# Editing a minibinder against a Helicobacter Sua5 family protein

The target is a Sua5/YciO/YrdC/YwlC family protein from Helicobacter.

Target sequence: MALVYLVQSDTTIGLLSKDSEKLNALKGRPKNQSVLIESADFSTLKSLVRAPNAFKNLIRRSAKTTFIYPNSKAVRVIRGRHGDFLNRFKTLYSTSANLTQCAYDKEIASNLADVIVSDERGLFESSSSKIFRLYKDKKVRIR

Starting binder: MRIVSYDVEMRKMPNGFRLIAFPIYDDGTRAGEDGPVENTDIKPTVSEETVRRVAAFLARPLQ

In silico complex, binder last:
């Protein structure tokens, strides 16, 4: 079932789903636009991308960081409390819990989701991830 | 302690459903209501059948 979850990610409150087209529709984007993938662990990441050997240790140690791999997938491996939720799914597509070009609003975000997941951390806006593009032996900072 | 699974309770609410996931730890104990539970609030537009499937999914053992 492709529900849209509102949940506190490792970076900021997000909208997560198995269905990337649903997330794009909520954000007013083309249905086939690339969407960030959250991955529960490094093992799961290896099923999605070929991680360049030069950067495997960097990827394993990084927190709150998105890498764009040679196959063009953008993936963040999740650390910490959010992993408890995500590990049930292994992967979910992820986007920020705000309307495009708008600030986060609790009521708007709640109305966009089918399901609201909360724990002791609460639900709040915080900093976005770092983003790097990875090549075979080159790393480029995007954000 | 490490969480190995969840015990999930379903409560019917005026505005939908609430699933309360109580961590089960590797020593066999379960968190109480005062502990670090995970609440899942589901809109009434989601069918009860779907809610039960979500509850079963949330209760699956972690690997």
């Amino acid at each position: 079932m492709a529900l849209v979850y509102l949940v506190q990610s490792d970076t900021t409150i997000g909208l997560l789903s198995k269905d990337s087209e649903k997330l794009n529709a909520l954000k007013g984007r083309p249905k086939n636009q690339s969407v960030l993938i959250e991955s529960a662990d490094f093992s799961t990441l290896k099923s999605l991308v070929r991680a360049p050997n030069a950067f495997k240790n960097l990827i394993r140690r990084s927190a709150k960081t998105t890498f764009i791999y040679p196959n063009s997938k953008a993936v963040r491996v999740i650390r910490g409390r959010h992993g408890d939720f995500l590990n049930r799914f292994k992967t979910l597509y992820s986007t920020s819990a705000n309307l495009t070009q708008c600030a986060y609003d609790k009521e708007i975000a709640s109305n966009l989701a089918d399901v609201i997941v909360s724990d002791e951390r609460g639900l709040f806006e915080s900093s976005s991830s770092k983003i790097f593009r990875l090549y075979k032996d080159k790393k480029v900072r995007i954000r | 302690m490490r969480i190995v699974s969840y015990d999930v309770e379903m409560r019917k609410m005026p505005n939908g459903f609430r699933l309360i996931a109580f961590p089960i730890y590797d020593d066999g104990t379960r968190a109480g209501e005062d502990g670090p539970v995970e609440n899942t609030d589901i809109k009434p537009t989601v069918s009860e059948e779907t809610v039960r499937r979500v509850a079963a999914f949330l209760a699956r053992p972690l690997q």

All structures and binding effects here are computed, and none has been tested experimentally.

Round 1. Variant E38Q/N39R/K43Q shows a large loss of predicted affinity against its parent, the best design so far. In the parent, E38 forms a salt bridge with target R88, N39 pairs its backbone with target S118, and K43 hydrogen-bonds to the backbone of target S110, N111 and A113. Removing both charges may weaken these anchors, but the variant cannot be placed reliably.

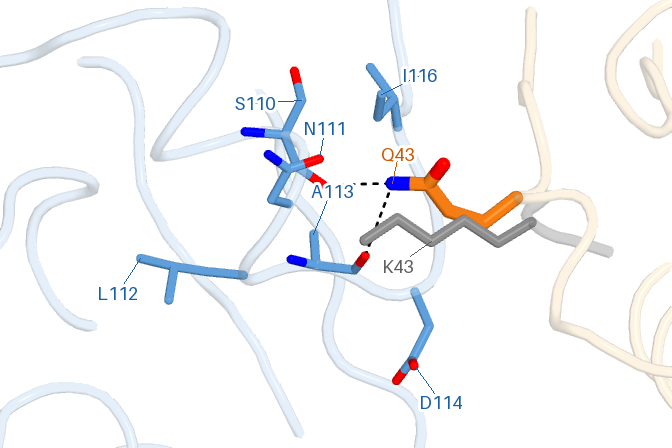
Binder edit K43Q near target S110–D114 and I116, with the old side chain gray, the new one orange and target residues blue. Here and below, any dashes link polar atoms that lie close in one sampled model; the text goes by what most predictions agree on, which may be fewer bonds.

Round 2. Given Y6L/L58Q/L62H, predicted binding drops sharply. The parent's Y6 and L58 rest against target R88, which L62 grazes. A smaller residue at 6 and polar ones at 58 and 62 may cover the arginine's long stem less well, though no dependable pose emerges.

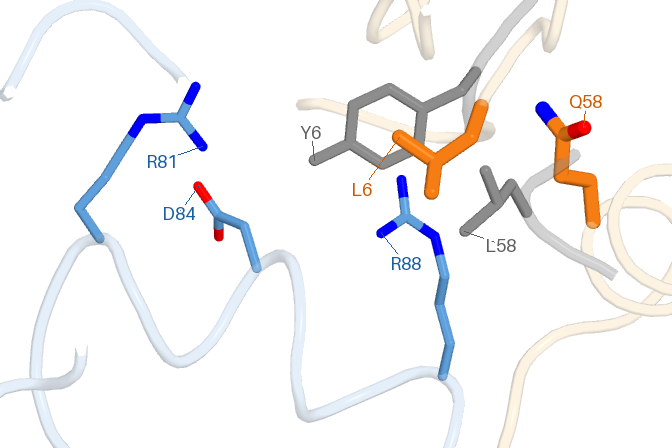
Y6L/L58Q laid onto the parent's pose, near target R81, D84 and R88.

Round 3. The E38D/K43P mutant looks like a long step backward in the model, with an uncertain pose. Aspartate shortens the acid that reaches target R88. Proline lacks both lysine's amine and a backbone NH, so it could disrupt the side-chain bonds and the pairing with target D114.

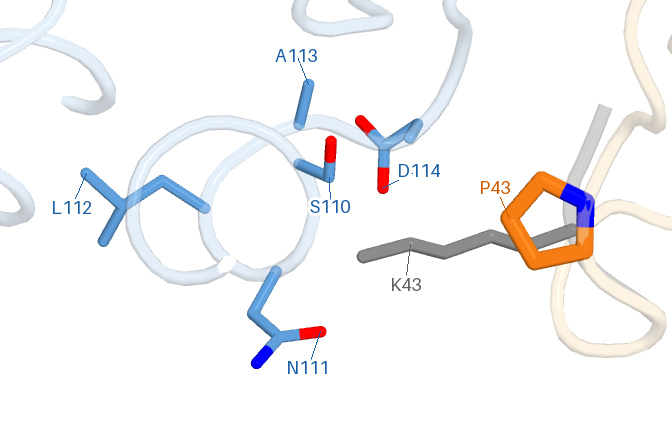
K43P laid onto the parent's pose, beside target S110–D114.

Round 4. The I3M/I42V variant is predicted to bind about as strongly as the parent. Binder residue 3 still only brushes target D84, and valine at 42 keeps isoleucine's contact with target V115. The lost methyl group appears dispensable.

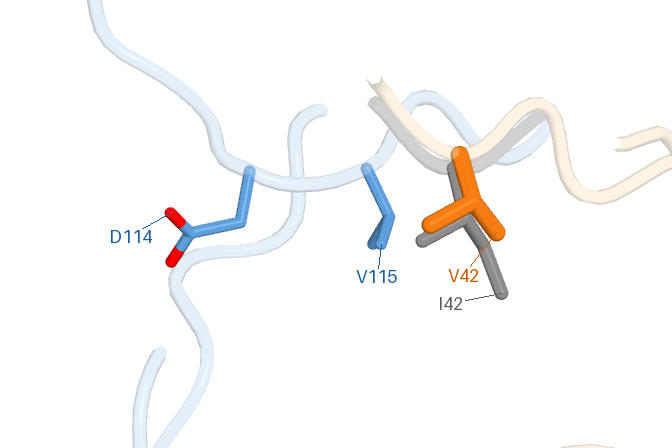
I42V beside target D114 and V115.

Round 5. Variant V46N/F57L/L58Q suffers a large loss of predicted affinity and docks differently. The parent's F57 lies against target R88 and F89, whereas L57 meets target Y5, F85 and F89 and bonds to R88 through its backbone. Binder N46 and Q58 make no lasting contact. The original pose may depend on the hydrophobic pair at 57 and 58.

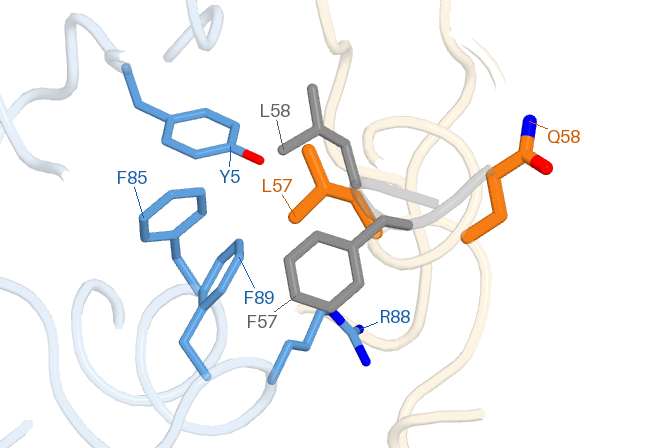
F57L/L58Q with the old binder laid onto the new pose, near target Y5, F85, R88 and F89.

Round 6. With N39T/V46K/L58D, modeled binding falls steeply. The edits alter the residue paired with target S118, add charge near target L3 and D114, and replace a leucine lying against target R88. Without a trustworthy pose, the cause remains open.

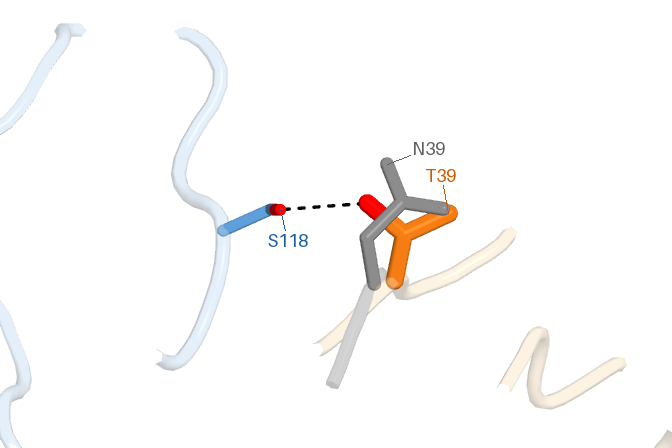
N39T beside target S118.

Round 7. The D41Y/I42L mutant looks like a step backward for predicted binding. Binder residue 41 retains its backbone pairing with target I116, and 42 still touches target V115. These unchanged contacts do not explain the loss.

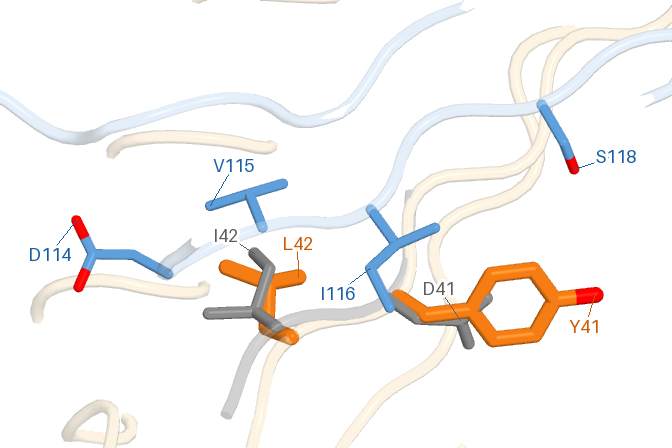
D41Y/I42L near target D114, V115, I116 and S118.

Round 8. The Y6H/D34S variant is predicted to bind more strongly and becomes the parent. Where tyrosine leaned on target R88, histidine hydrogen-bonds to it, plausibly through an unprotonated ring nitrogen. Binder residue 34 stays off the interface, while T40 gains contact with target V115. Neither edit is tested alone, so neither can take the credit.

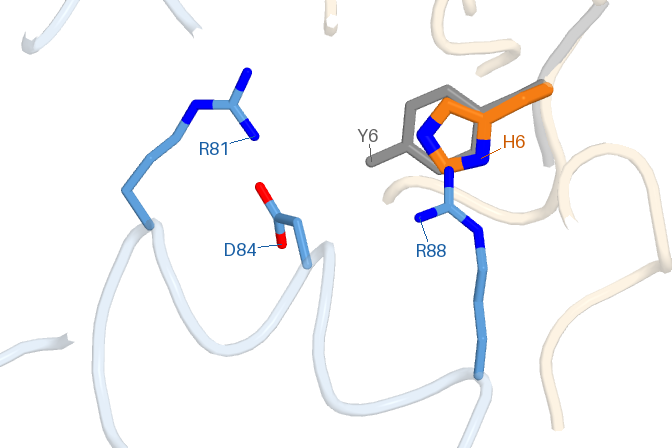
Y6H near target R81, D84 and R88.

Round 9. Variant N39Q/F57Y loses predicted affinity. Binder Q39 preserves the pairing with target S118. Y57 keeps phenylalanine's contacts and adds a hydrogen bond to the backbone of target R88, but binder T40 leaves target V115. The new bond may not repay the cost of stripping water from a hydroxyl.

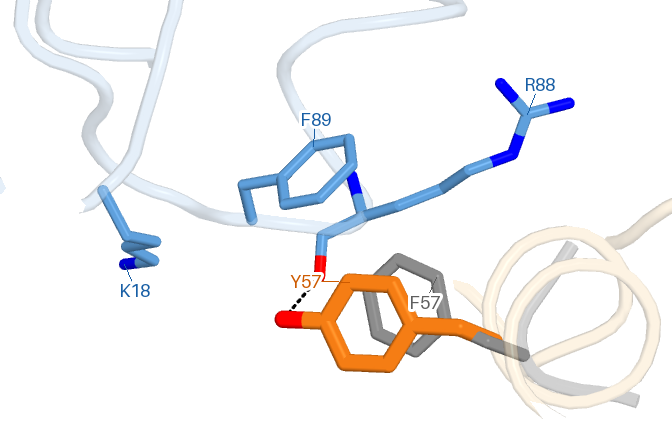
F57Y near target K18, R88 and F89.

Round 10. Given I3V/H6Y, predicted binding drops. The shorter V3 loses isoleucine's contact with target D84, and Y6 touches target R88 without histidine's hydrogen bond. Binder L58 also loses its backbone bond to R88. Together, these changes may loosen the hold on this target helix.

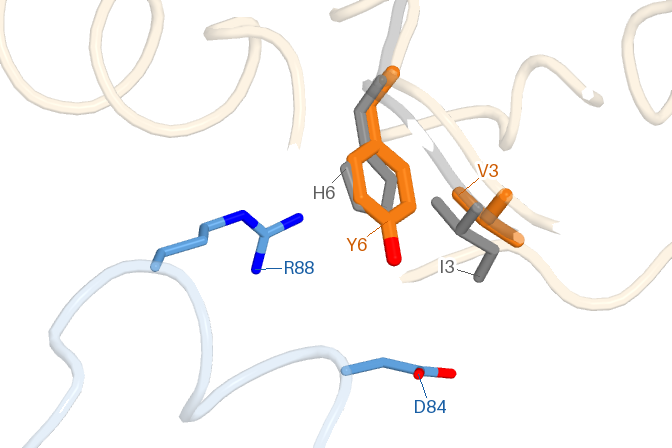
H6Y/I3V beside target D84 and R88.

Round 11. The N39H/T40F/T50E mutant looks like a large improvement in the model and becomes the parent. Binder T40 touched only target V115, but F40 also reaches F85 and V117, bridging a hydrophobic patch between helix and strand. Binder H39 keeps the pairing with target S118, E50 merely grazes target M1, and E38 slips off target V117. Burial of the new ring is the likeliest explanation, although it is not isolated.

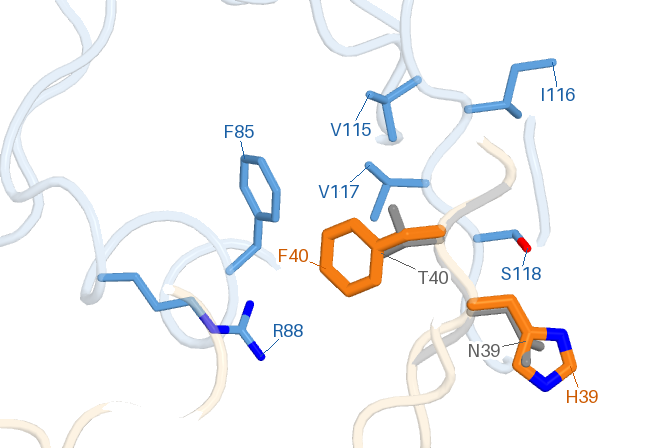
T40F/N39H near target F85, R88 and V115–S118.

Round 12. The H6Y/E50I variant is predicted to bind about as well as the parent, which is retained. Y6 gives up the hydrogen bond to target R88 but stays against it, while I50 gains a hydrophobic contact with target L3. The effects may cancel, or both may be small.

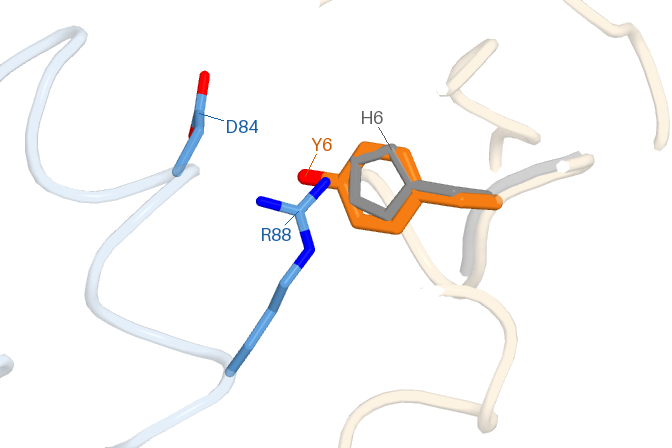
H6Y beside target D84 and R88.

Round 13. Variant F40W/L58E/L62T brings a loss of predicted affinity. Tryptophan extends phenylalanine's reach to target Y5, R88 and F89. Binder E58 adds a salt bridge with R88, while T62 loses leucine's contact with it. More contacts need not help: the indole may crowd the site, or R88 may favor nonpolar cover here.

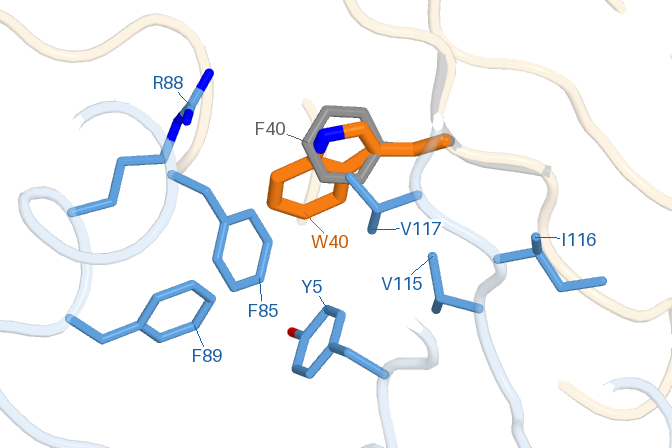
F40W among target Y5, F85, R88, F89 and V115–V117.

Round 14. With I3K/E38D/L58D, modeled binding declines. Binder D38 keeps the salt bridge to target R88 and adds one to R81, but sits near the acidic target D119. K3 bonds to the backbone of target D84 yet brings positive charge close to R88, with which D58 forms a salt bridge. Repulsion and the loss of leucine may outweigh the new ion pairs.

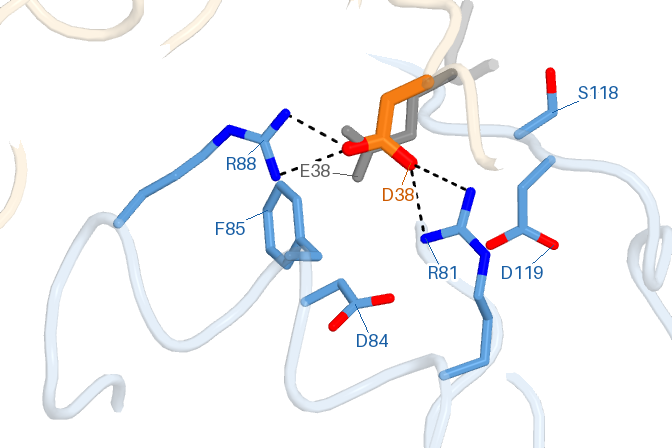
E38D near target R81, D84, F85, R88, S118 and D119.

Round 15. The V37Q/E38Q/K43L mutant looks like a setback for predicted binding. A backbone bond to target R81 shifts from binder P36 to Q37, and Q38 trades the salt bridge for hydrogen bonds with target R88 and D119. L43 still pairs with target D114 but loses the bonds to S110, N111 and A113. Lysine's amine probably suits the exposed carbonyls at this helix end, which leucine cannot satisfy.

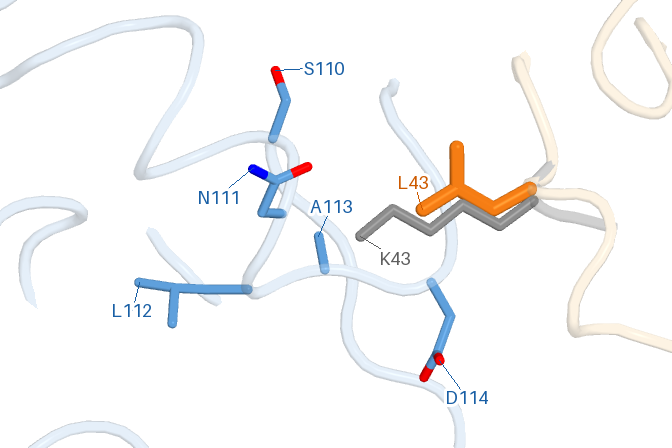
K43L beside target S110–D114.

Round 16. The K43L/V46A/F57Y variant is predicted to bind less strongly than the parent. L43 again forfeits lysine's side-chain bonds, A46 loses a faint contact with target L3 and D114, and Y57 keeps target F89 but leaves R88. The repeated loss with K43L suggests that the amine matters, though other edits accompany it each time.

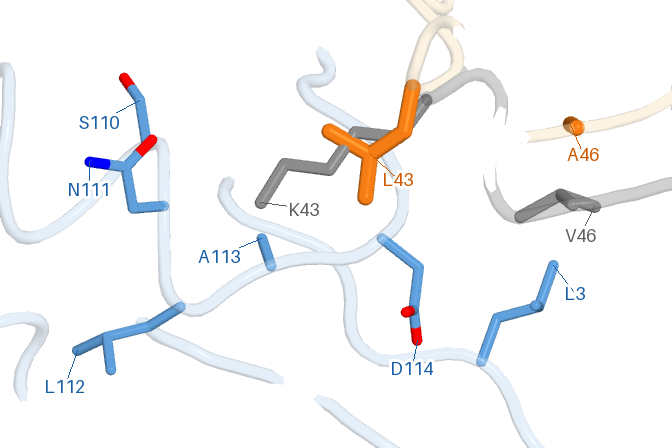
K43L/V46A near target L3 and S110–D114.

Round 17. Variant H6Y/L62I leaves predicted affinity about level, and the parent stays. Y6 again touches target R88 without a hydrogen bond, while I62 leaves R88 and just brushes target N87. In this background, neither the histidine's bond nor the leucine's contact appears essential.

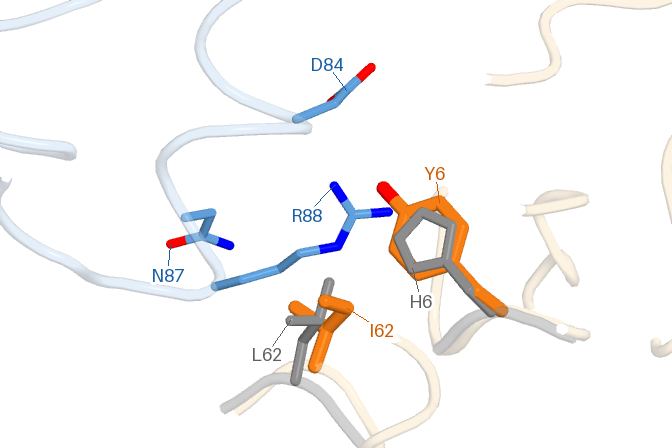
H6Y/L62I near target D84, N87 and R88.

The best design is the round 11 variant, carrying Y6H/D34S/N39H/T40F/T50E. It has a confidently modeled interface and is predicted to bind far better than the starting binder.

Final binder: MRIVSHDVEMRKMPNGFRLIAFPIYDDGTRAGESGPVEHFDIKPTVSEEEVRRVAAFLARPLQ

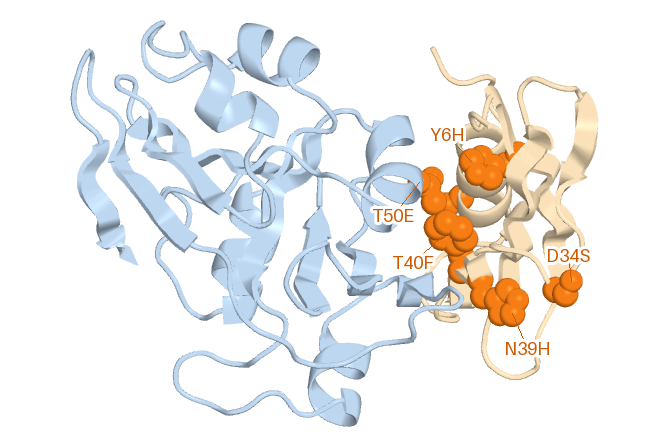
The final complex, with the target pale blue, the binder pale orange and side chains that differ from the start shown as orange spheres.

The predictions favor a binder strand that pairs with the target's, joining binder 39, 41 and 43 to target S118, I116 and D114. Along it, they favor phenylalanine at 40 over target F85, V115 and V117, isoleucine or valine at 42 against V115, and lysine at 43 for the backbone of target S110, N111 and A113. Target R88 is the other focus, best met by binder E38 as its charge partner, F57 and L58 as nonpolar cover, and histidine or tyrosine at 6. Binder positions 50 and 62 appear more tolerant.

Since every variant combines edits, the cautions are inferences. The predictions disfavor replacing binder K43, shortening or neutralizing E38, putting polar or acidic residues at 58, swapping F57 for leucine or tyrosine, enlarging F40 to tryptophan, and placing like charges near target R88 or D119. Extra salt bridges and hydrogen bonds do not by themselves ensure stronger predicted binding.